A minibinder for bacterial S-adenosylmethionine decarboxylase proenzyme

Target, S-adenosylmethionine decarboxylase proenzyme: MQALGRHLLVDLYGCNRERLDDPDYITAELQAAAQAAGTRVLGAAFHRFSPGGVTGVLIVQESHLAVHTWPERGYAALDLFTCGHQTDPWAAYQRLRCAFGATQDNVVEVSRGLGAGE

Starting minibinder, 64 residues: SEAELQEYRRAYPAHLGRYQNDRAEVERLEAEGDPRHAPWIAYLKHQLEIYQIILARLQEEINQ

Computed backbone of the complex, before any changes:
């Protein structure tokens, strides 16, 4: 079927806790990951939780890259959804895994784009 | 700028379409009542939350 979107759901473990609690760092690395994936960022929405942690979403054309962090656990969840035949969400994954210093990870790929015909 | 505004205006219906499609799918699957769909329903509901954040942000840019 026509998978018009590629979607990676990522668990990152053993991350650098200070980086996971730093919205400026997370924003910069998400934007770099979007560039690595071949997407262009249109905008962003970020929210800092109390006592710590960030939820951030980058808006790209017809999809998104999102992160949720739990600095107290050294854990981050990534939601890397890209559309278009020239994009690569695995490039975003590799960038962010390194940026957050994950020592272990788990990745699931989901195909999206039902009914469009491919 | 005007070019950025046009990009936001194009992006909004694309993300709205994704929201509407995934919402309809959640409603359909919940009506079926098959517990085997629970993980997929949870995934779709997470996507609905992300789409709502995106749509709100795009609406802000369009309305400036």
């Amino acid at each position: 079927m026509q998978a018009l979107g590629r979607h990676l759901l990522v668990d990152l473990y053993g991350c650098n806790r200070e980086r996971l609690d730093d919205p400026d760092y997370i924003t910069a690395e998400l934007q770099a990951a979007a560039q690595a994936a071949g997407t262009r960022v249109l905008g962003a929405a970020f929210h800092r939780f109390s006592p710590g942690g960030v939820t951030g979403v980058l808006i790209v054309q017809e999809s998104h890259l999102a992160v949720h962090t739990w600095p107290e656990r050294g854990y981050a969840a990534l939601d890397l959804f890209t559309c278009g035949h020239q994009t690569d969400p695995w490039a975003a994954y590799q960038r962010l895994r390194c940026a957050f210093g994950a020592t272990q990870d788990n990745v699931v790929e989901v195909s999206r784009g039902l009914g469009a015909g491919e | 700028s005007e070019a950025e505004l046009q990009e936001y205006r194009r992006a909004y219906p694309a993300h709205l379409g994704r929201y509407q499609n995934d919402r309809a799918e959640v409603e359909r699957l919940e009506a079926e009542g098959d517990p085997r769909h629970a993980p997929w329903i949870a995934y779709l509901k997470h996507q609905l939350e992300i789409y709502q954040i995106i749509l709100a942000r795009l609406q802000e840019e369009i309305n400036q």

The site lay across the target's β-strands and neighbouring loops. The strands presented hydrophobic side chains, including Leu9, Leu42, Val57, Ile59 and Val110, alongside the polar His7, His64, His68 and Asp79. The loops added Arg40, Gln61, Glu62 and Arg112, and the binder met this surface with two helices. All structures and outcomes here were computed, and none was checked by experiment.

1. With Y8L in place, the target was predicted to be engaged about as well as by the starting design. In the binder's first helix, Tyr8 had rested against target Leu42 and hydrogen-bonded to its backbone. Leucine, shorter and without a hydroxyl, only grazed that residue, which suggested that the bond contributed little. The replacement was not kept.

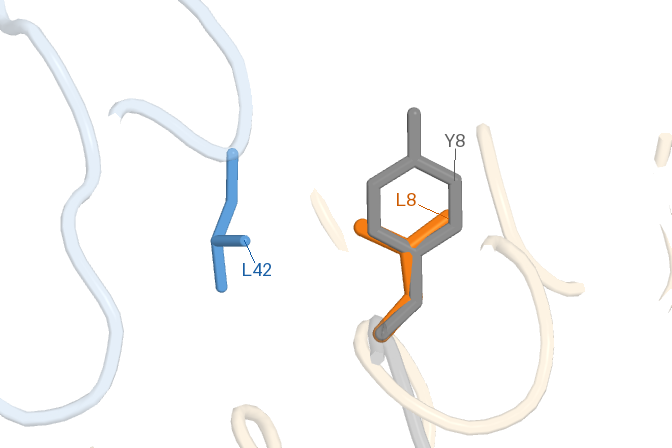
Y8L beside target Leu42, with the old side chain in gray, the new one in orange and the target in blue. The close-ups each come from a single predicted structure, whose polar contacts are dashed; the description keeps to bonds found in a majority of the models.

2. Grafting H46N onto the starting design left its modelled grip essentially unchanged. His46, in the binder's second helix, had lain against target His68 and hydrogen-bonded to Asp79, whereas asparagine scarcely reached either. These polar contacts appeared dispensable, but with nothing gained, histidine stayed.

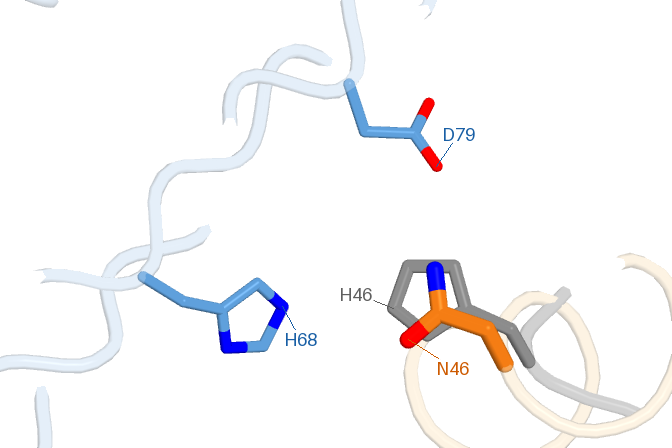
H46N with target His68 and Asp79.

3. Applied to this binder, R57K was predicted to be roughly neutral for binding. Lysine lost the hydrogen bond from this second-helix position to the backbone of target Ala44 but still leaned on Ile59. A long, positively charged side chain may have been enough here. Arginine was retained.

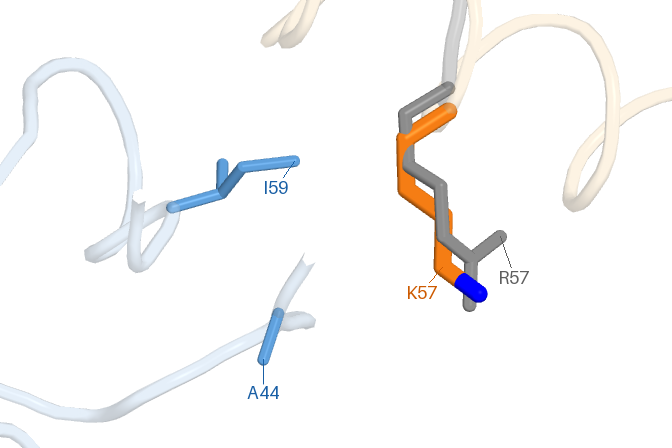
R57K with target Ala44 and Ile59.

4. With I50A in place, predicted engagement was far worse than in the starting design. Ile50 had extended from the binder's second helix to target His64 and Asp79; with alanine, the binder could not be placed reliably on the target. A lone methyl group probably left too much space unfilled, and the variant was dropped.

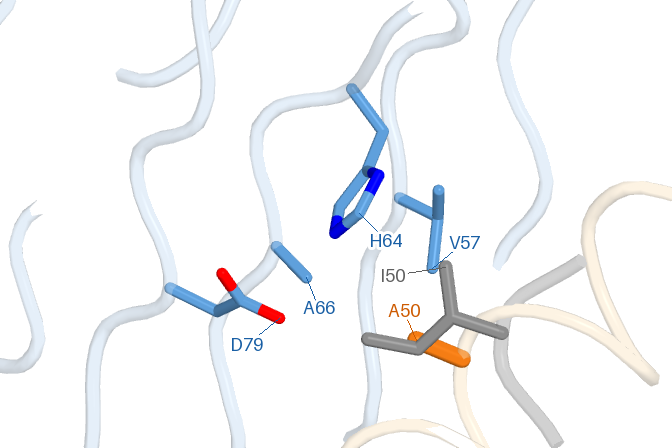
I50A among target Val57, His64, Ala66 and Asp79.

5. Grafting on A14I improved the binder's predicted grip. Ala14, in the first helix, had hardly reached target Glu62, while isoleucine settled against it, and binder Ala11 gained contact with target Gln61. Even charged residues offer methylene groups for packing, which the larger side chain may have used. This variant became the best design so far.

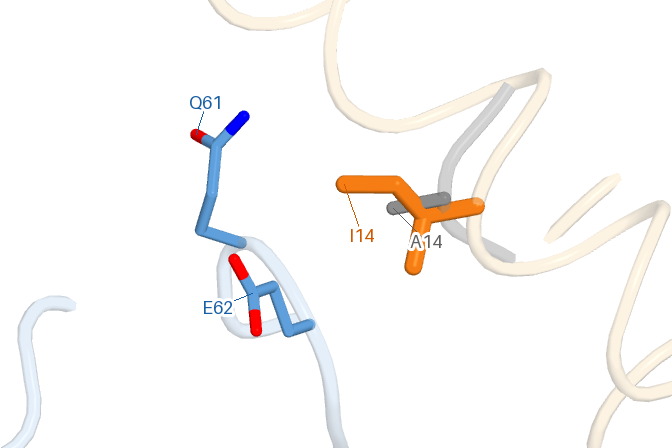
A14I beside target Gln61 and Glu62.

6. I54Q was predicted to be severely detrimental to binding compared with the best design so far. In the second helix, Ile54 had nestled against target Val57, Ile59 and His64. The variant gave no trustworthy bound arrangement, plausibly because a polar amide suited this largely hydrophobic patch poorly. Isoleucine stayed.

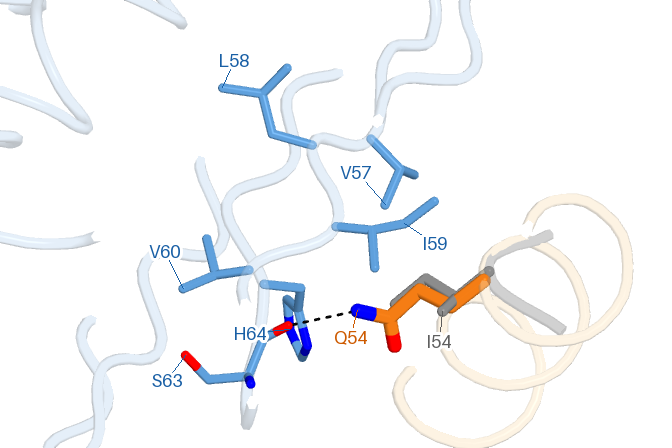
I54Q with nearby target residues, including Val57, Ile59 and His64.

7. With R10E in place, the target was predicted to be engaged better than by the best design so far. Arginine and glutamate at this first-helix position both merely brushed target Gln61, so the contacts did not explain the gain. The charge reversal may have altered longer-range electrostatics or helix stability. It was carried forward with A14I.

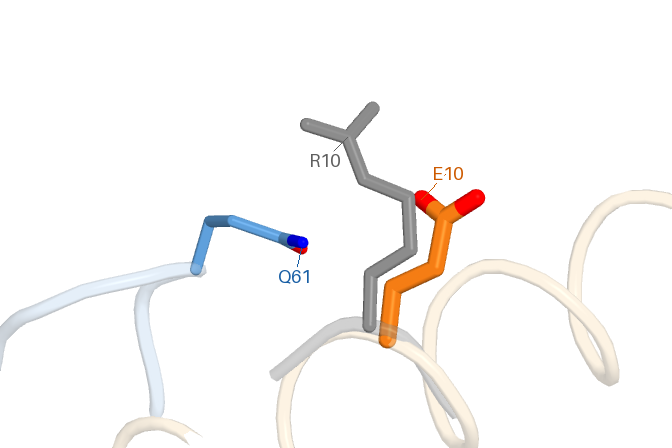
R10E beside target Gln61.

8. Adding W40K to the best design so far left its computed grip about the same. Trp40, in the second helix, had covered target Val110, while lysine made no lasting target contact. Binder Tyr43 also stopped packing against target Arg112, and binder Arg18 came close to that like charge. These changes were apparently tolerated, though the replacement was not adopted.

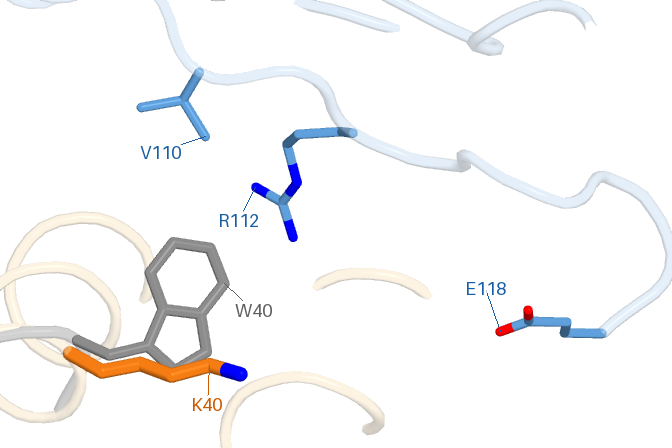
W40K with target Val110, Arg112 and Glu118.

9. Applied to the best design so far, Y43F was predicted to benefit binding. Removing the hydroxyl from this second-helix residue ended its hydrogen bonds to target His7 and Arg112, but the ring still lay against His7, Leu9 and Val110. A hydroxyl must shed water to enter an interface, and its bonds here may not have repaid that cost. Phenylalanine was carried forward.

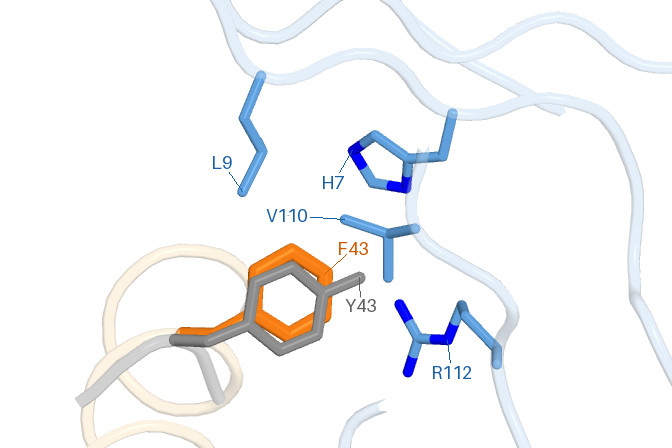
Y43F among target His7, Leu9, Val110 and Arg112.

10. With I54V in place, modelled engagement was worse than in the best design so far. Valine, one carbon smaller, kept contact with target Ile59 but lost Val57 and His64. Taken with I54Q, this suggested that the position needed reach as well as hydrophobic character. Isoleucine was again retained.

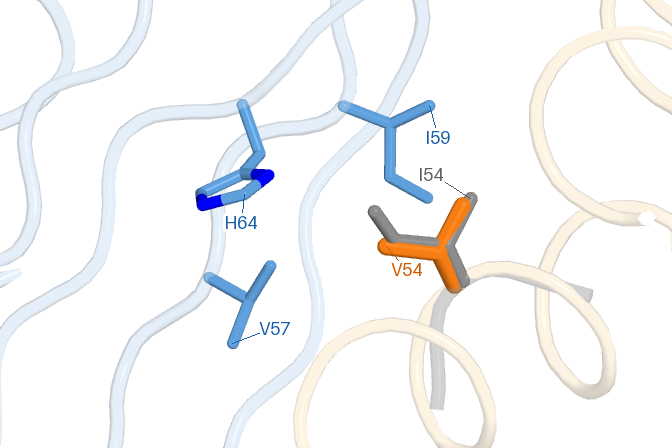
I54V with target Val57, Ile59 and His64.

11. Grafting L44P onto the best design so far greatly loosened its predicted grip. Binder Leu44 had only skimmed target Arg112, and proline made no stable target contact. Proline lacks a backbone amide hydrogen, so it probably distorted the second helix. Consistent with that, binder His46 lost its hydrogen bond to target His68 and binder Ile50 left target Asp79, although binder Tyr51 gained contact with target His64. The variant was discarded.

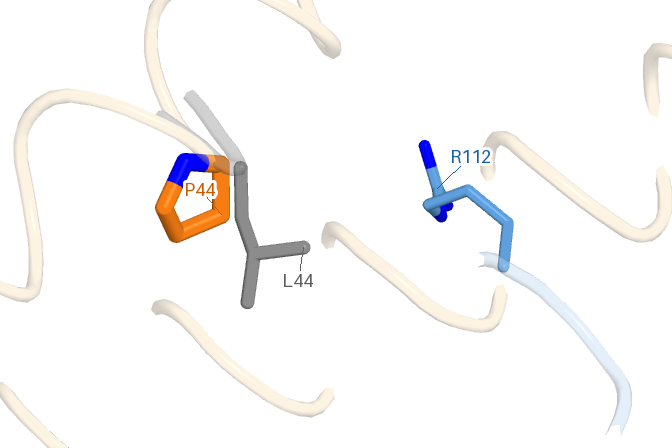
L44P beside target Arg112.

12. H37N was predicted to be about neutral for binding. Neither histidine nor asparagine at this second-helix position held a persistent contact with the target, so there was probably little to gain or lose. The best design so far stood.

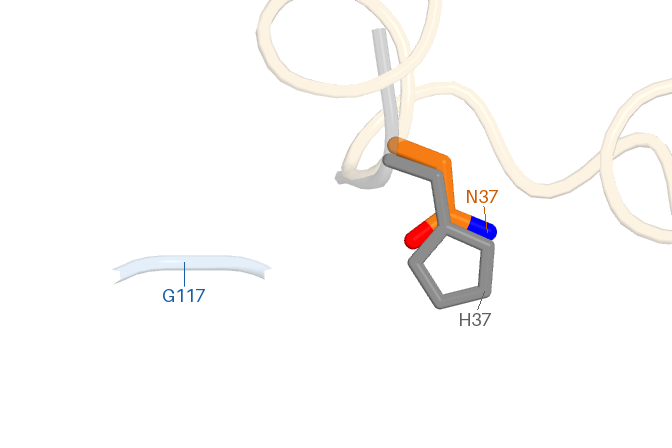
H37N with target Gly117.

13. With E61L in place, the target was predicted to be engaged better than by the best design so far. Glu61, near the end of the second helix, had made no sustained target contact, and leucine only just reached target Gly43. So light a touch hardly explained the gain; removing a charge or favoring the helix may have contributed. The replacement was kept.

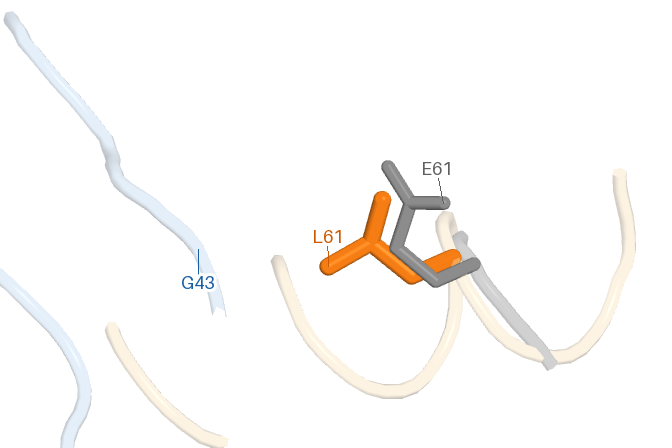
E61L beside target Gly43.

14. Introducing H15T loosened the modelled grip of the best design so far. From the first helix, His15 had hydrogen-bonded to the backbone of target Val60 and Gln61 and pressed against Glu62 and Ser63. Threonine maintained none of this, probably because it was too short. Binder Ala11 also lost target Gln61, while binder Ile50 gained target Val57. Histidine stayed.

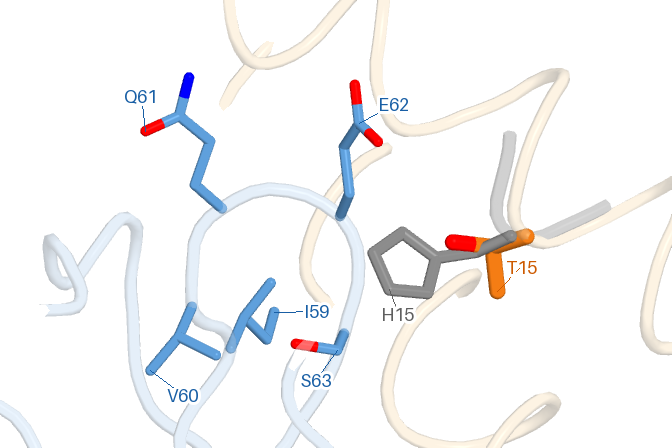
H15T beside the target stretch from Ile59 to Ser63.

15. Applied again, now to the design containing E61L, H37N was predicted to be roughly neutral for binding. As before, neither side chain engaged the target steadily, and the replacement was not kept.

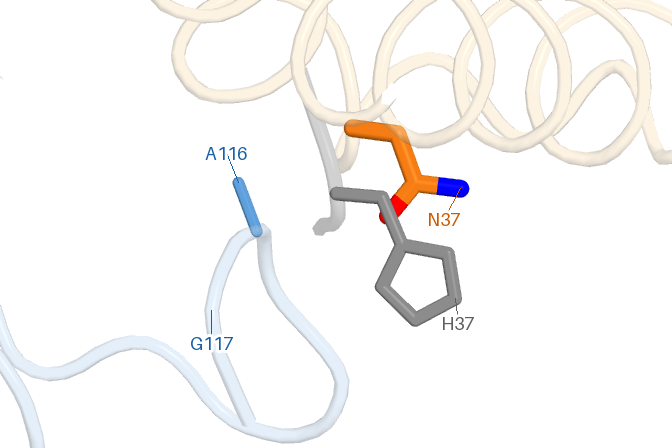
H37N with target Ala116 and Gly117.

16. With I50R in place, predicted engagement was far worse than in the best design so far. Arginine kept contact with target Ala66 and formed a salt bridge with Asp79, but lost His64, which binder Tyr51 now touched. Binder His46 and Ile53 also came away from target His68 and Val57, respectively. Together with I50A, this suggested that a close hydrophobic fit mattered more here than pairing charges. The variant was set aside.

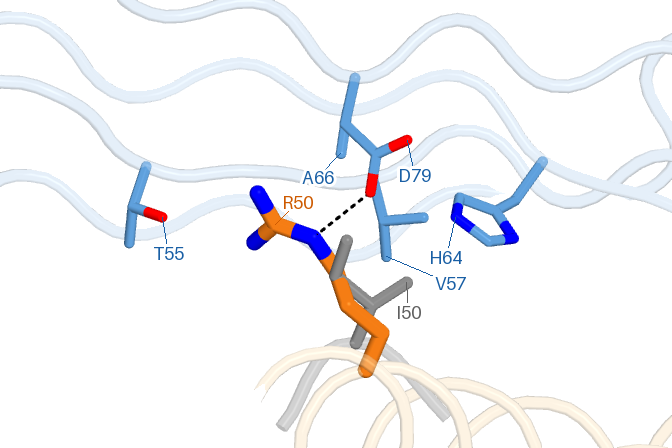
I50R among target Thr55, Val57, His64, Ala66 and Asp79.

The best design overall carried R10E + A14I + Y43F + E61L. It ranked far above the start in predicted binding, and its interface was modelled with confidence.

Final sequence: SEAELQEYREAYPIHLGRYQNDRAEVERLEAEGDPRHAPWIAFLKHQLEIYQIILARLQELINQ

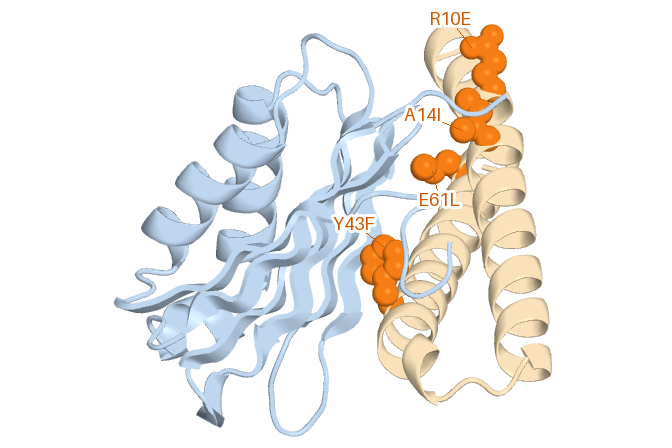
The whole final complex, with the target in pale blue, the binder in pale orange and the side chains of R10E + A14I + Y43F + E61L as orange spheres.

The predictions favored a binder anchored by isoleucines at positions 50 and 54, the first against target His64, Ala66 and Asp79 and the second against target Val57, Ile59 and His64. Phenylalanine was preferred to tyrosine at binder position 43, over target His7, Leu9 and Val110. In the first helix, the predictions favored His15 for reaching the target backbone at Val60 and Gln61, and the bulk of binder Ile14 against target Glu62. Binder Glu10 and Leu61 were also preferred, for reasons the contacts left unclear, while positions 8, 37, 40, 46 and 57 tolerated the replacements tried.

The predictions argued against shrinking either anchoring isoleucine, making binder position 54 polar, or putting arginine at 50, even with a salt bridge on offer. They also disfavored a short side chain such as threonine at 15 and a proline within the second helix at 44.